Engineer: The target is a DUF222 domain-containing protein from Gordonia, and the sequence here may be one domain of it. Target sequence: MATRTTVRTEFLCDVYTCALEGGIGYWSTCTDYRWSSDPRATVEESSGDPHVITLDTIARGVNSIVNGAAMIPDVQRRRIAAAVRTHDAETIDATDADAIVQAALFGSLVYG
The starting binder is a 75-residue helical minibinder. Starting sequence: MLEEILKMFLSQAGDLLTEEAIRKFKRYAKEGDAQDVRAEGFHSIQATKGEKDKRRIFLALRSTFRRYQKLKKAQ

Predicted complex (target, then binder):
Amino acid sequence: MATRTTVRTEFLCDVYTCALEGGIGYWSTCTDYRWSSDPRATVEESSGDPHVITLDTIARGVNSIVNGAAMIPDVQRRRIAAAVRTHDAETIDATDADAIVQAALFGSLVYG
Amino acid sequence: MLEEILKMFLSQAGDLLTEEAIRKFKRYAKEGDAQDVRAEGFHSIQATKGEKDKRRIFLALRSTFRRYQKLKKAQ
Repeated sequence: MATRTTVRTEFLCDVYTCALEGGIGYWSTCTDYRWSSDPRATVEESSGDPHVITLDTIARGVNSIVNGAAMIPDVQRRRIAAAVRTHDAETIDATDADAIVQAALFGSLVYG
Repeated sequence: MLEEILKMFLSQAGDLLTEEAIRKFKRYAKEGDAQDVRAEGFHSIQATKGEKDKRRIFLALRSTFRRYQKLKKAQ
């Protein structure tokens, strides 16, 4: 459990919406999507495996990318780390948001 | 304020939407329901064929709601 600043929460929420609306649809089907007061989505892989995505999920993905635990390309890792340091979600594109979700759920890029 | 932001969204992506979807957008915006406006945007992305057209709707929706949040904070 982590206490979040308002700036951190807004950053995580922007990544969350980018992922759900633009990033992960090619490998998942979203069955429930909530963005405002309690960001939460349910997605299913084509295998049927369900996942719940929350701001905690996004935070875990970001943290694992920044600390080097997640298996993603170094260029993408450095790009995401820079965005995290400045709380600048505008530089996070749909591909980056996808990587953040996959890092959280799988520890690496499984799809793409 | 939400109705004004919706006009921006529709100017960018309205040609890709059904008449039914546009009616829903307008109703939700008039009621001040930002959650349902964004959810309808997500539904429109899912329902649209073609990756280029989906991307247009996604980018329009993202831009629209970034402006909406800035305007709310300026209050």
Where does it sit on the target?

Analyst: Helices 3 and 4 of the binder face a site built from target helices (Glu10, Asp14, Thr17, Cys18, Leu20, Glu21, Gly22, Ala89, Glu90, Ala94), strands (Cys30, Tyr33, Arg34) and loops (Trp35, Ser36, Ser37, Ile92, Asp93). Greasy and aromatic patches lie among several acidic residues. Structures and outcomes alike are computed by a structure prediction model, and no experiment has confirmed them.

Engineer: Take the first mutant: arginine 38 to asparagine on helix 3, with phenylalanine 58 to tyrosine on helix 4. What happens?

Analyst: The pair is predicted to destabilize the complex by a large margin, so the running best stays the starting design. There, the binder's Arg38 lies against target Thr17 and Trp35 and forms a salt bridge with target Glu21, while Phe58 fills a spot beside target Cys18, Glu21 and Gly22. The model places neither new side chain reliably. Asparagine has no charge to pair with Glu21, which probably hurts, but the two mutations cannot be separated here.

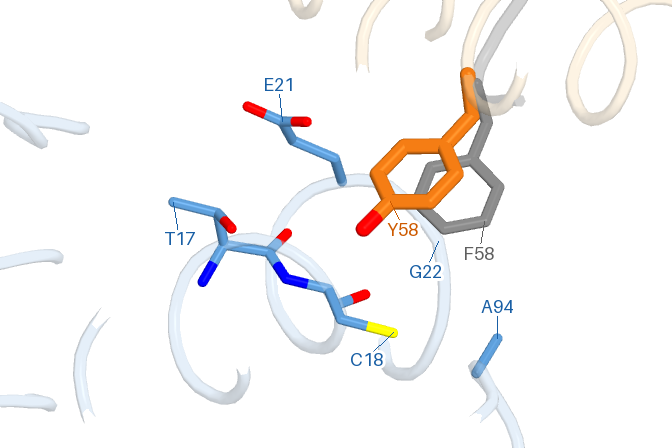
Tyrosine 58 (orange) laid over phenylalanine 58 (gray) in the earlier design's pose, with target residues Thr17, Cys18, Glu21, Gly22 and Ala94 in blue. Dashes in these pictures mark polar contacts in a single prediction; the text goes by what most predictions agree on, which may be fewer bonds.

Engineer: Next, leucine 61 to isoleucine and glutamine 69 to lysine, both on helix 4?

Analyst: This mutant is a much poorer predicted binder, and the running best is unchanged. Before the change, both residues are marginal: Leu61 grazes target Glu21 and Gln69 grazes target Trp35. Where the replacements settle is uncertain, and contacts this slight do not explain so large a drop.

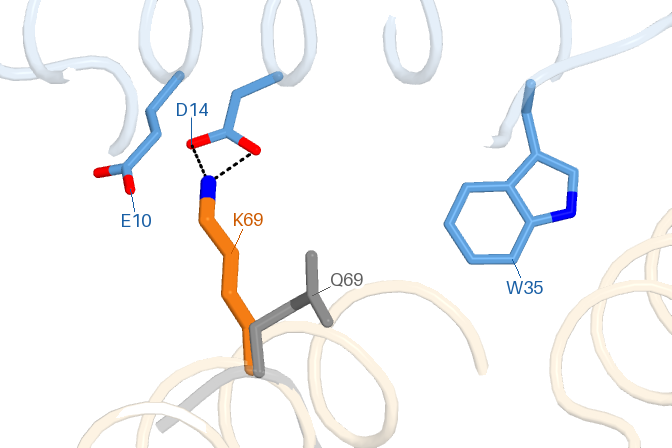
Glutamine 69 to lysine, drawn with target residues Glu10, Asp14 and Trp35.

Engineer: And alanine 34 to glutamine, alone, on helix 3?

Analyst: Strongly deleterious, by prediction; the alanine stays. Ala34 makes only light contact with target Trp35, and the model gives no dependable position for Gln34. A plausible reason is size: the longer polar side chain may not fit where a small one sits near the tryptophan.

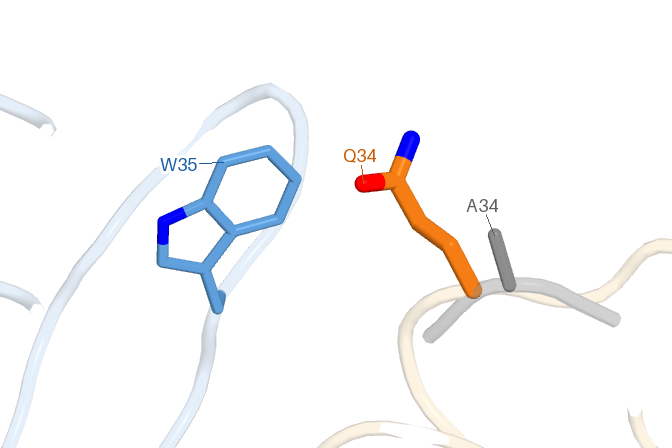
Alanine 34 to glutamine, beside target Trp35.

Engineer: What about arginine 66 to asparagine on helix 4?

Analyst: It scores below the running best, a plain loss rather than a huge one, and is not kept. Arg66 rests against target Glu90, and Asn66 has no trustworthy placement. Losing a positive charge next to an acidic residue is the likely cost.

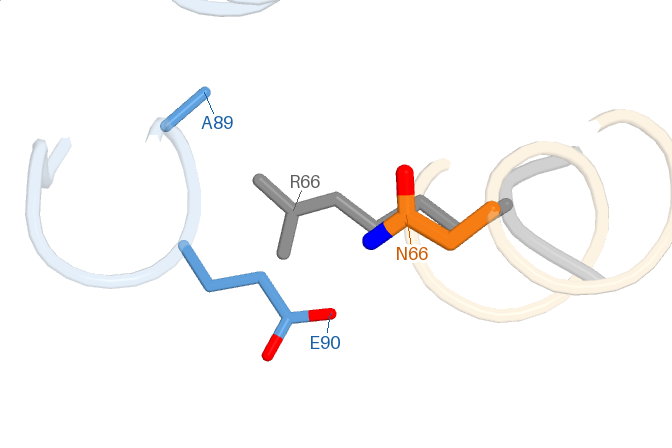
Arginine 66 to asparagine, with target residues Ala89 and Glu90.

Engineer: Now two on helix 4: arginine 62 to tyrosine and lysine 73 to glutamate.

Analyst: Together they are predicted to destabilize the complex severely, and neither is carried forward. The Arg62 side chain hydrogen-bonds to the backbone of target Ala89 and Ile92, and Lys73 forms a salt bridge with target Glu10. Neither replacement is confidently positioned. Glutamate 73 would set a negative charge near another, a likely source of trouble, though the share due to Tyr62 is unknown.

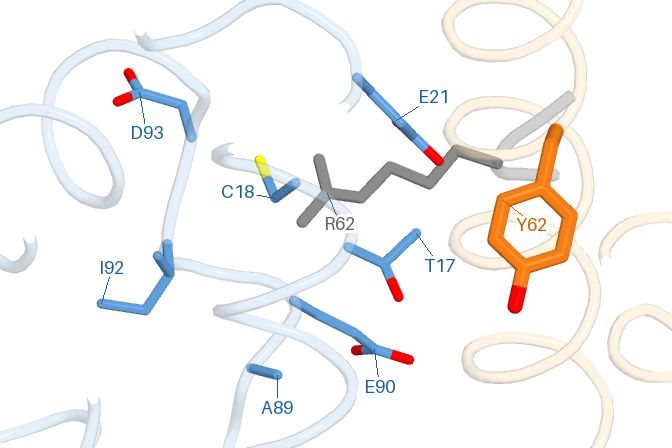
Arginine 62 to tyrosine, among target residues Thr17, Cys18, Glu21, Ala89, Glu90, Ile92 and Asp93.

Engineer: Phenylalanine 65 to tyrosine, also on helix 4, adds just a hydroxyl. Does it matter?

Analyst: Yes: this mutant falls far below the running best, which keeps its phenylalanine. Phe65 lies against target Trp35, and the model is unsure where Tyr65 goes. The ring is retained, so the added polar group is the probable problem at this greasy contact.

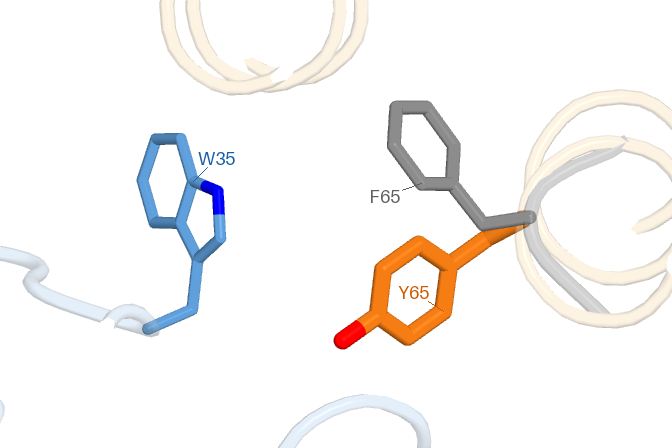
Phenylalanine 65 to tyrosine, next to target Trp35.

Engineer: Isoleucine 45 to serine on helix 3, plus phenylalanine 58 to methionine on helix 4?

Analyst: The double mutant is predicted to be highly deleterious and is dropped. Ile45 only skims target Glu21, whereas Phe58 is well packed against target Cys18, Glu21 and Gly22. The new contacts cannot be read with confidence. Methionine is greasy but lacks the aromatic ring, which may count against it; serine 45 could also contribute.

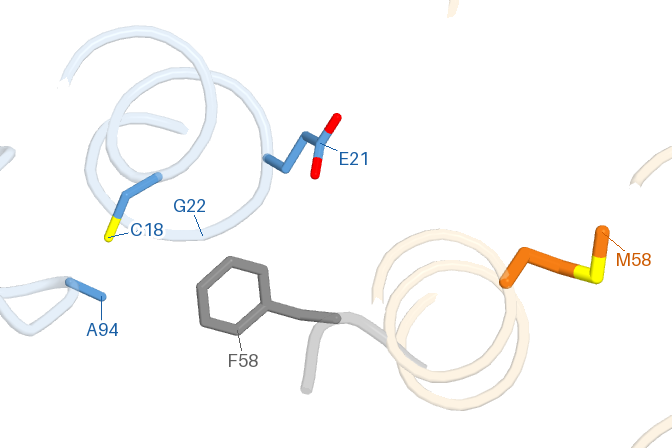
Methionine 58 laid over phenylalanine 58 in the earlier design's pose, with target residues Cys18, Glu21, Gly22 and Ala94.

Engineer: Glutamine 35 to glutamate on helix 3: a similar size, but now charged?

Analyst: It is predicted to stabilize the complex strongly, and glutamate 35 becomes part of the running best. Gln35 hydrogen-bonds to the backbone of target Trp35 and Ser36 and to the Ser36 side chain. Glu35 keeps the backbone bonds and packs against Ser36, while the binder's Phe58 also reaches target Ala94. The negative charge probably suits the nearby target Arg34.

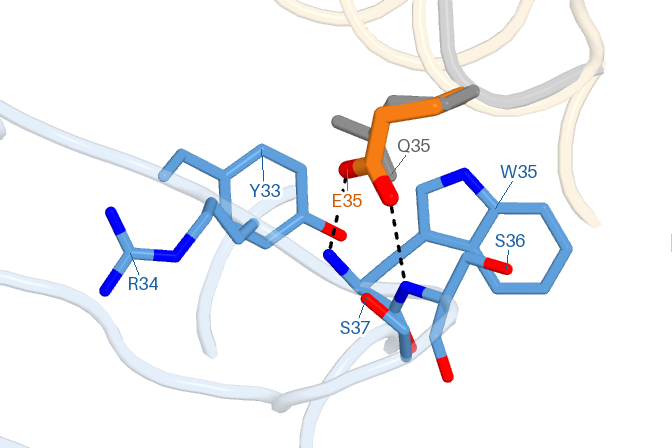
Glutamine 35 to glutamate, with target residues Tyr33, Arg34, Trp35, Ser36 and Ser37.

Engineer: On that background, arginine 66 to glutamine with tyrosine 68 to phenylalanine?

Analyst: A far poorer predicted binder; both original residues remain. Arg66 now forms a salt bridge with target Asp14 as well as lying against Glu90, while Tyr68 has only a passing contact with target Trp35. The model does not settle either new side chain. Glutamine cannot supply Arg66's charge, a reasonable suspect, but the effect of Phe68 is not isolated.

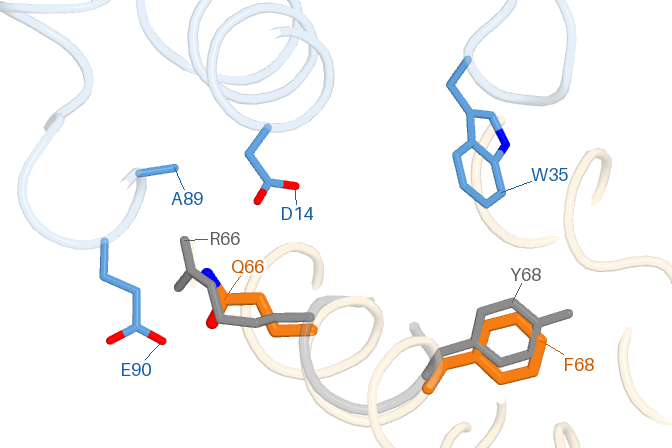
Arginine 66 to glutamine and tyrosine 68 to phenylalanine, with target residues Asp14, Trp35, Ala89 and Glu90.

Engineer: Glutamate 35 back to glutamine, with glutamine 69 to phenylalanine?

Analyst: This mutant scores far below the running best, so glutamate 35 stays and Phe69 is not adopted. Gln35 is left with faint contacts to target Trp35 and Ser36. Phe69 does gain packing on Trp35, but Phe58 loses Ala94 and Arg62 loses Cys18. Giving up the charge at 35 is the likely cost, since the same exchange in the other direction brought a large gain; what Phe69 does alone is unknown.

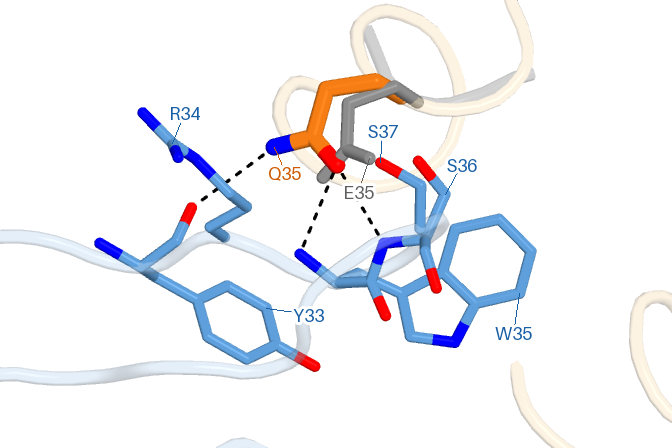
Glutamate 35 to glutamine, with target residues Tyr33, Arg34, Trp35, Ser36 and Ser37.

Engineer: Arginine 38 to tyrosine and arginine 66 to histidine?

Analyst: The pair is predicted to be badly destabilizing, and both arginines are retained. Arg38 hydrogen-bonds to target Thr17, packs along Thr17, Glu21 and Trp35, and forms a salt bridge with Glu21; Arg66 pairs with target Asp14 and lies on Glu90. Neither substitute has a clear pose. Weakening the positive charge beside these acids probably hurts, in proportions the pair cannot reveal.

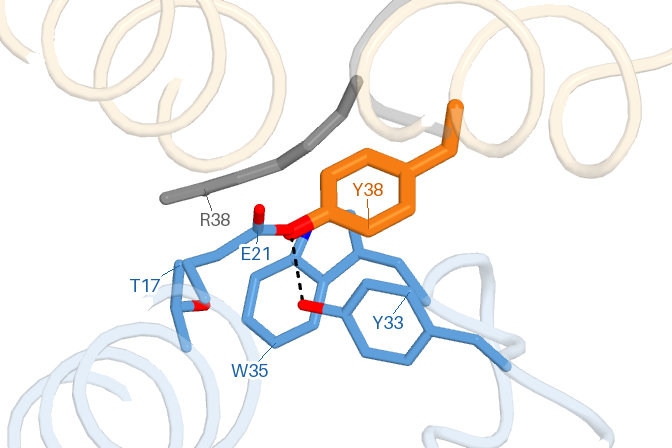
Arginine 38 to tyrosine, with target residues Thr17, Glu21, Tyr33 and Trp35.

Engineer: Glycine 50 to aspartate in a loop, and glutamine 69 to methionine on helix 4?

Analyst: This one is predicted to be beneficial, a plain gain, and both mutations join the running best. Position 50 has no steady target contact before or after. Gln69 merely brushes target Trp35, while Met69 packs against it. A greasy side chain plausibly suits that tryptophan better, but aspartate 50 could share the credit.

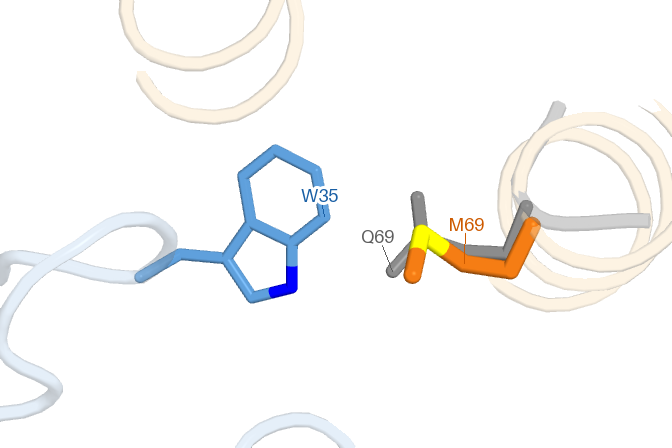
Glutamine 69 to methionine, beside target Trp35.

Engineer: Two on helix 3: glutamate 35 to tyrosine and phenylalanine 42 to methionine.

Analyst: Predicted binding is much worse, and the running best stands. Glu35 packs on target Arg34, Trp35 and Ser36 and hydrogen-bonds to the backbone of the latter two; Phe42 nestles against target Glu21, Cys30 and Tyr33. The model cannot fix either replacement. Tyrosine lacks the negative charge next to Arg34, a likely factor, though Met42 may add to the damage.

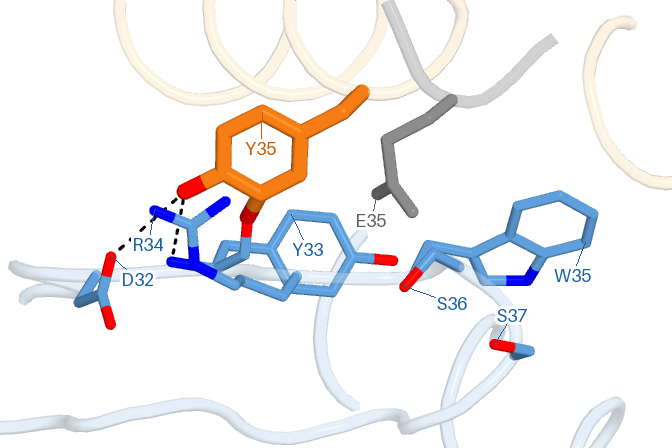
Glutamate 35 to tyrosine, with target residues Asp32, Tyr33, Arg34, Trp35, Ser36 and Ser37.

Engineer: Then glutamate 35 to leucine by itself?

Analyst: Also strongly deleterious in the predictions, so glutamate remains. It starts from the same contacts with target Arg34, Trp35 and Ser36, and Leu35 has no reliable pose. Leucine can neither hydrogen-bond through its side chain nor offset Arg34's charge, which fits the loss.

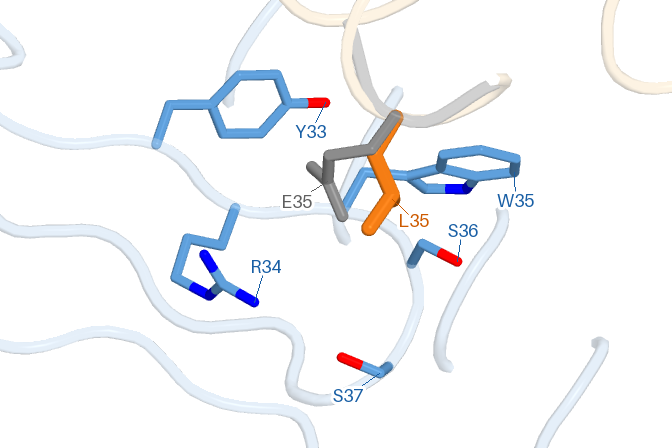
Leucine 35 laid over glutamate 35 in the earlier design's pose, with target residues Tyr33, Arg34, Trp35, Ser36 and Ser37.

Engineer: Lysine 70 to arginine and lysine 73 to glutamate, on helix 4?

Analyst: The complex is predicted to be heavily destabilized, and both lysines are kept. Lys70 forms a salt bridge with target Glu90, and Lys73 with target Glu10. The replacements are not placed with confidence. Arginine 70 preserves its charge, so the reversal at 73 is the likelier culprit, though this pair does not prove it.

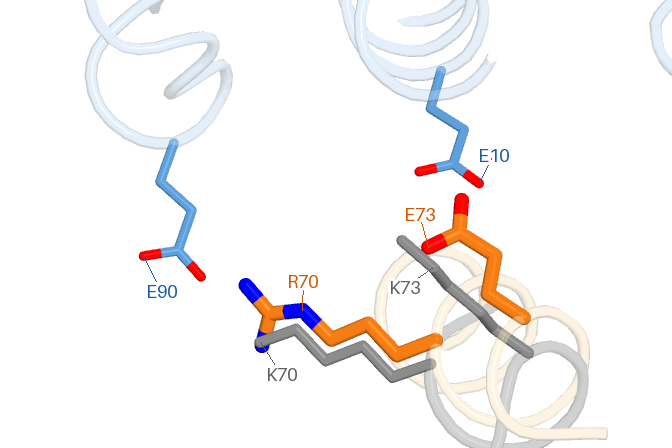
Lysine 70 to arginine and lysine 73 to glutamate, laid onto the earlier design's pose with target residues Glu10 and Glu90.

Engineer: Phenylalanine 25 to methionine on helix 2, with histidine 43 to arginine on helix 3?

Analyst: The mutant scores above the running best, a plain improvement, and both mutations are carried forward. Neither position steadily touches the target, before or after. Elsewhere, the backbones of Ala34 and Glu35 gain hydrogen bonds to target Trp35 while their packing on it is lost, and the Gln46 side chain bonds to the backbone of target Cys30. How the mutations bring this about is not evident from the contacts.

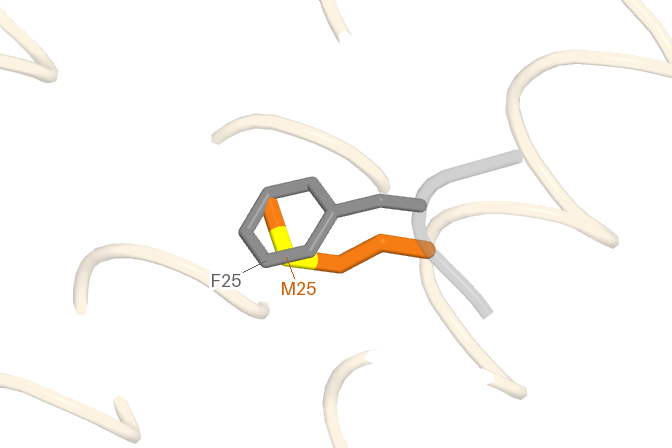
Phenylalanine 25 to methionine, with no target residue close enough to be drawn.

Engineer: Phenylalanine 58 to threonine and lysine 70 to asparagine?

Analyst: Far poorer predicted binding, so neither is adopted. Phe58 packs on target Cys18, Glu21, Gly22 and Ala94; Thr58 keeps only Glu21. Lys70's faint touch on target Glu90 disappears, as do the Ala34 and Glu35 backbone bonds to Trp35 and Arg38's bond to Thr17. Threonine is probably too small to fill the phenylalanine's place, with some doubt left by the change at 70.

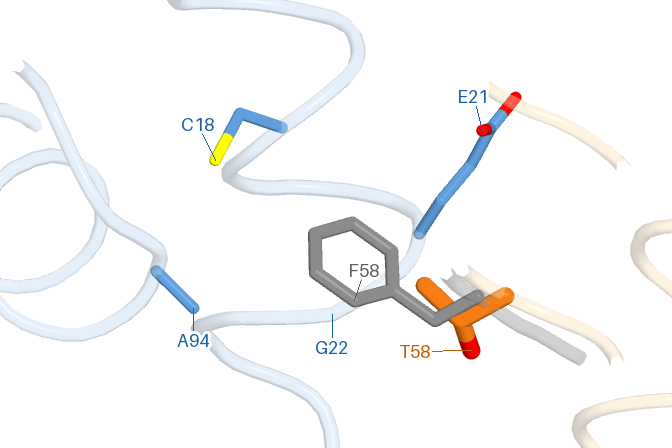
Phenylalanine 58 to threonine, with target residues Cys18, Glu21, Gly22 and Ala94.

Engineer: And phenylalanine 58 to serine, alone?

Analyst: It is predicted to be severely deleterious, and phenylalanine stays. Ser58 retains only weak contact with target Glu21 and Gly22. Leu61 picks up packing on Glu21, but Glu35 loses its backbone bond to Trp35 and Arg38 its packing on Glu21. A small polar side chain likely leaves this greasy spot underfilled.

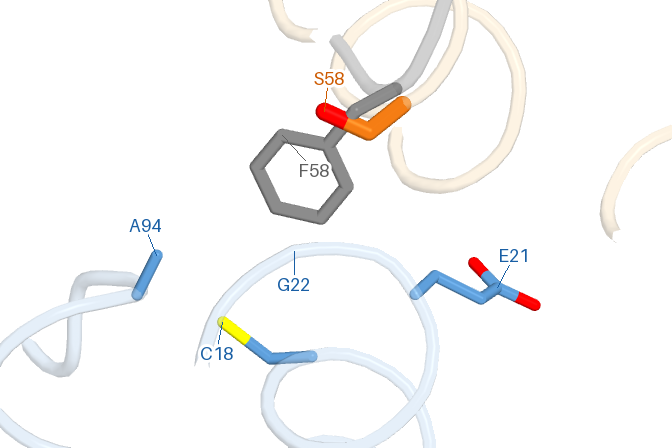
Phenylalanine 58 to serine, with target residues Cys18, Glu21, Gly22 and Ala94.

Engineer: Which design stands at the end?

Analyst: The overall best is the mutant that added methionine 25 and arginine 43 to glutamate 35, aspartate 50 and methionine 69. It is predicted to bind far better than the starting design. Final sequence: MLEEILKMFLSQAGDLLTEEAIRKMKRYAKEGDAEDVRAEGFRSIQATKDEKDKRRIFLALRSTFRRYMKLKKAQ

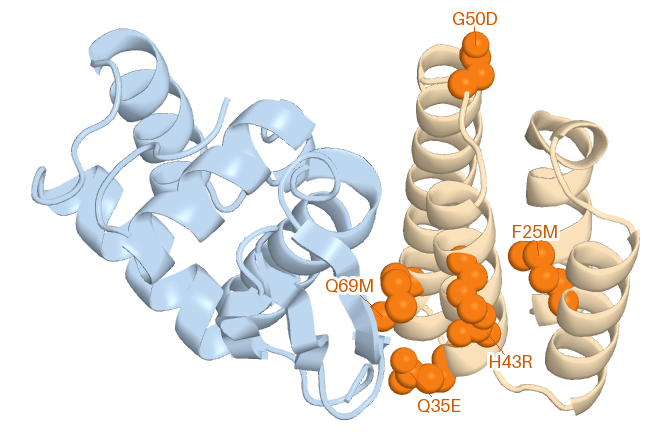
The whole final complex, with the target in pale blue, the binder in pale orange and the side chains that differ from the start as orange spheres.

Engineer: So what does this target want from a binder?

Analyst: The predictions favor an aromatic, purely greasy side chain at binder positions 58 and 65. Every replacement tried at 58 loses heavily, serine even on its own, and at 65 a single hydroxyl is enough. Phenylalanine 42 looks similar, but was only tested alongside a harmful change at 35. Position 69, facing target Trp35, appears to favor methionine, with the credit shared with position 50.

Around the target's acids, keep positive charge: arginine at 38, 62 and 66, and lysine at 73. Only the loss at 66 is shown by a single mutation; the others rest on pairs. At 35 the need flips to glutamate, near target Arg34, and glutamine, leucine and tyrosine all fare worse there. Keep 34 small.

Avoid polar additions to the greasy contacts, neutral substitutes for the arginines, and negative charge facing target Glu10. Positions away from the interface, such as 25 and 43, can still matter, for reasons the contacts do not show.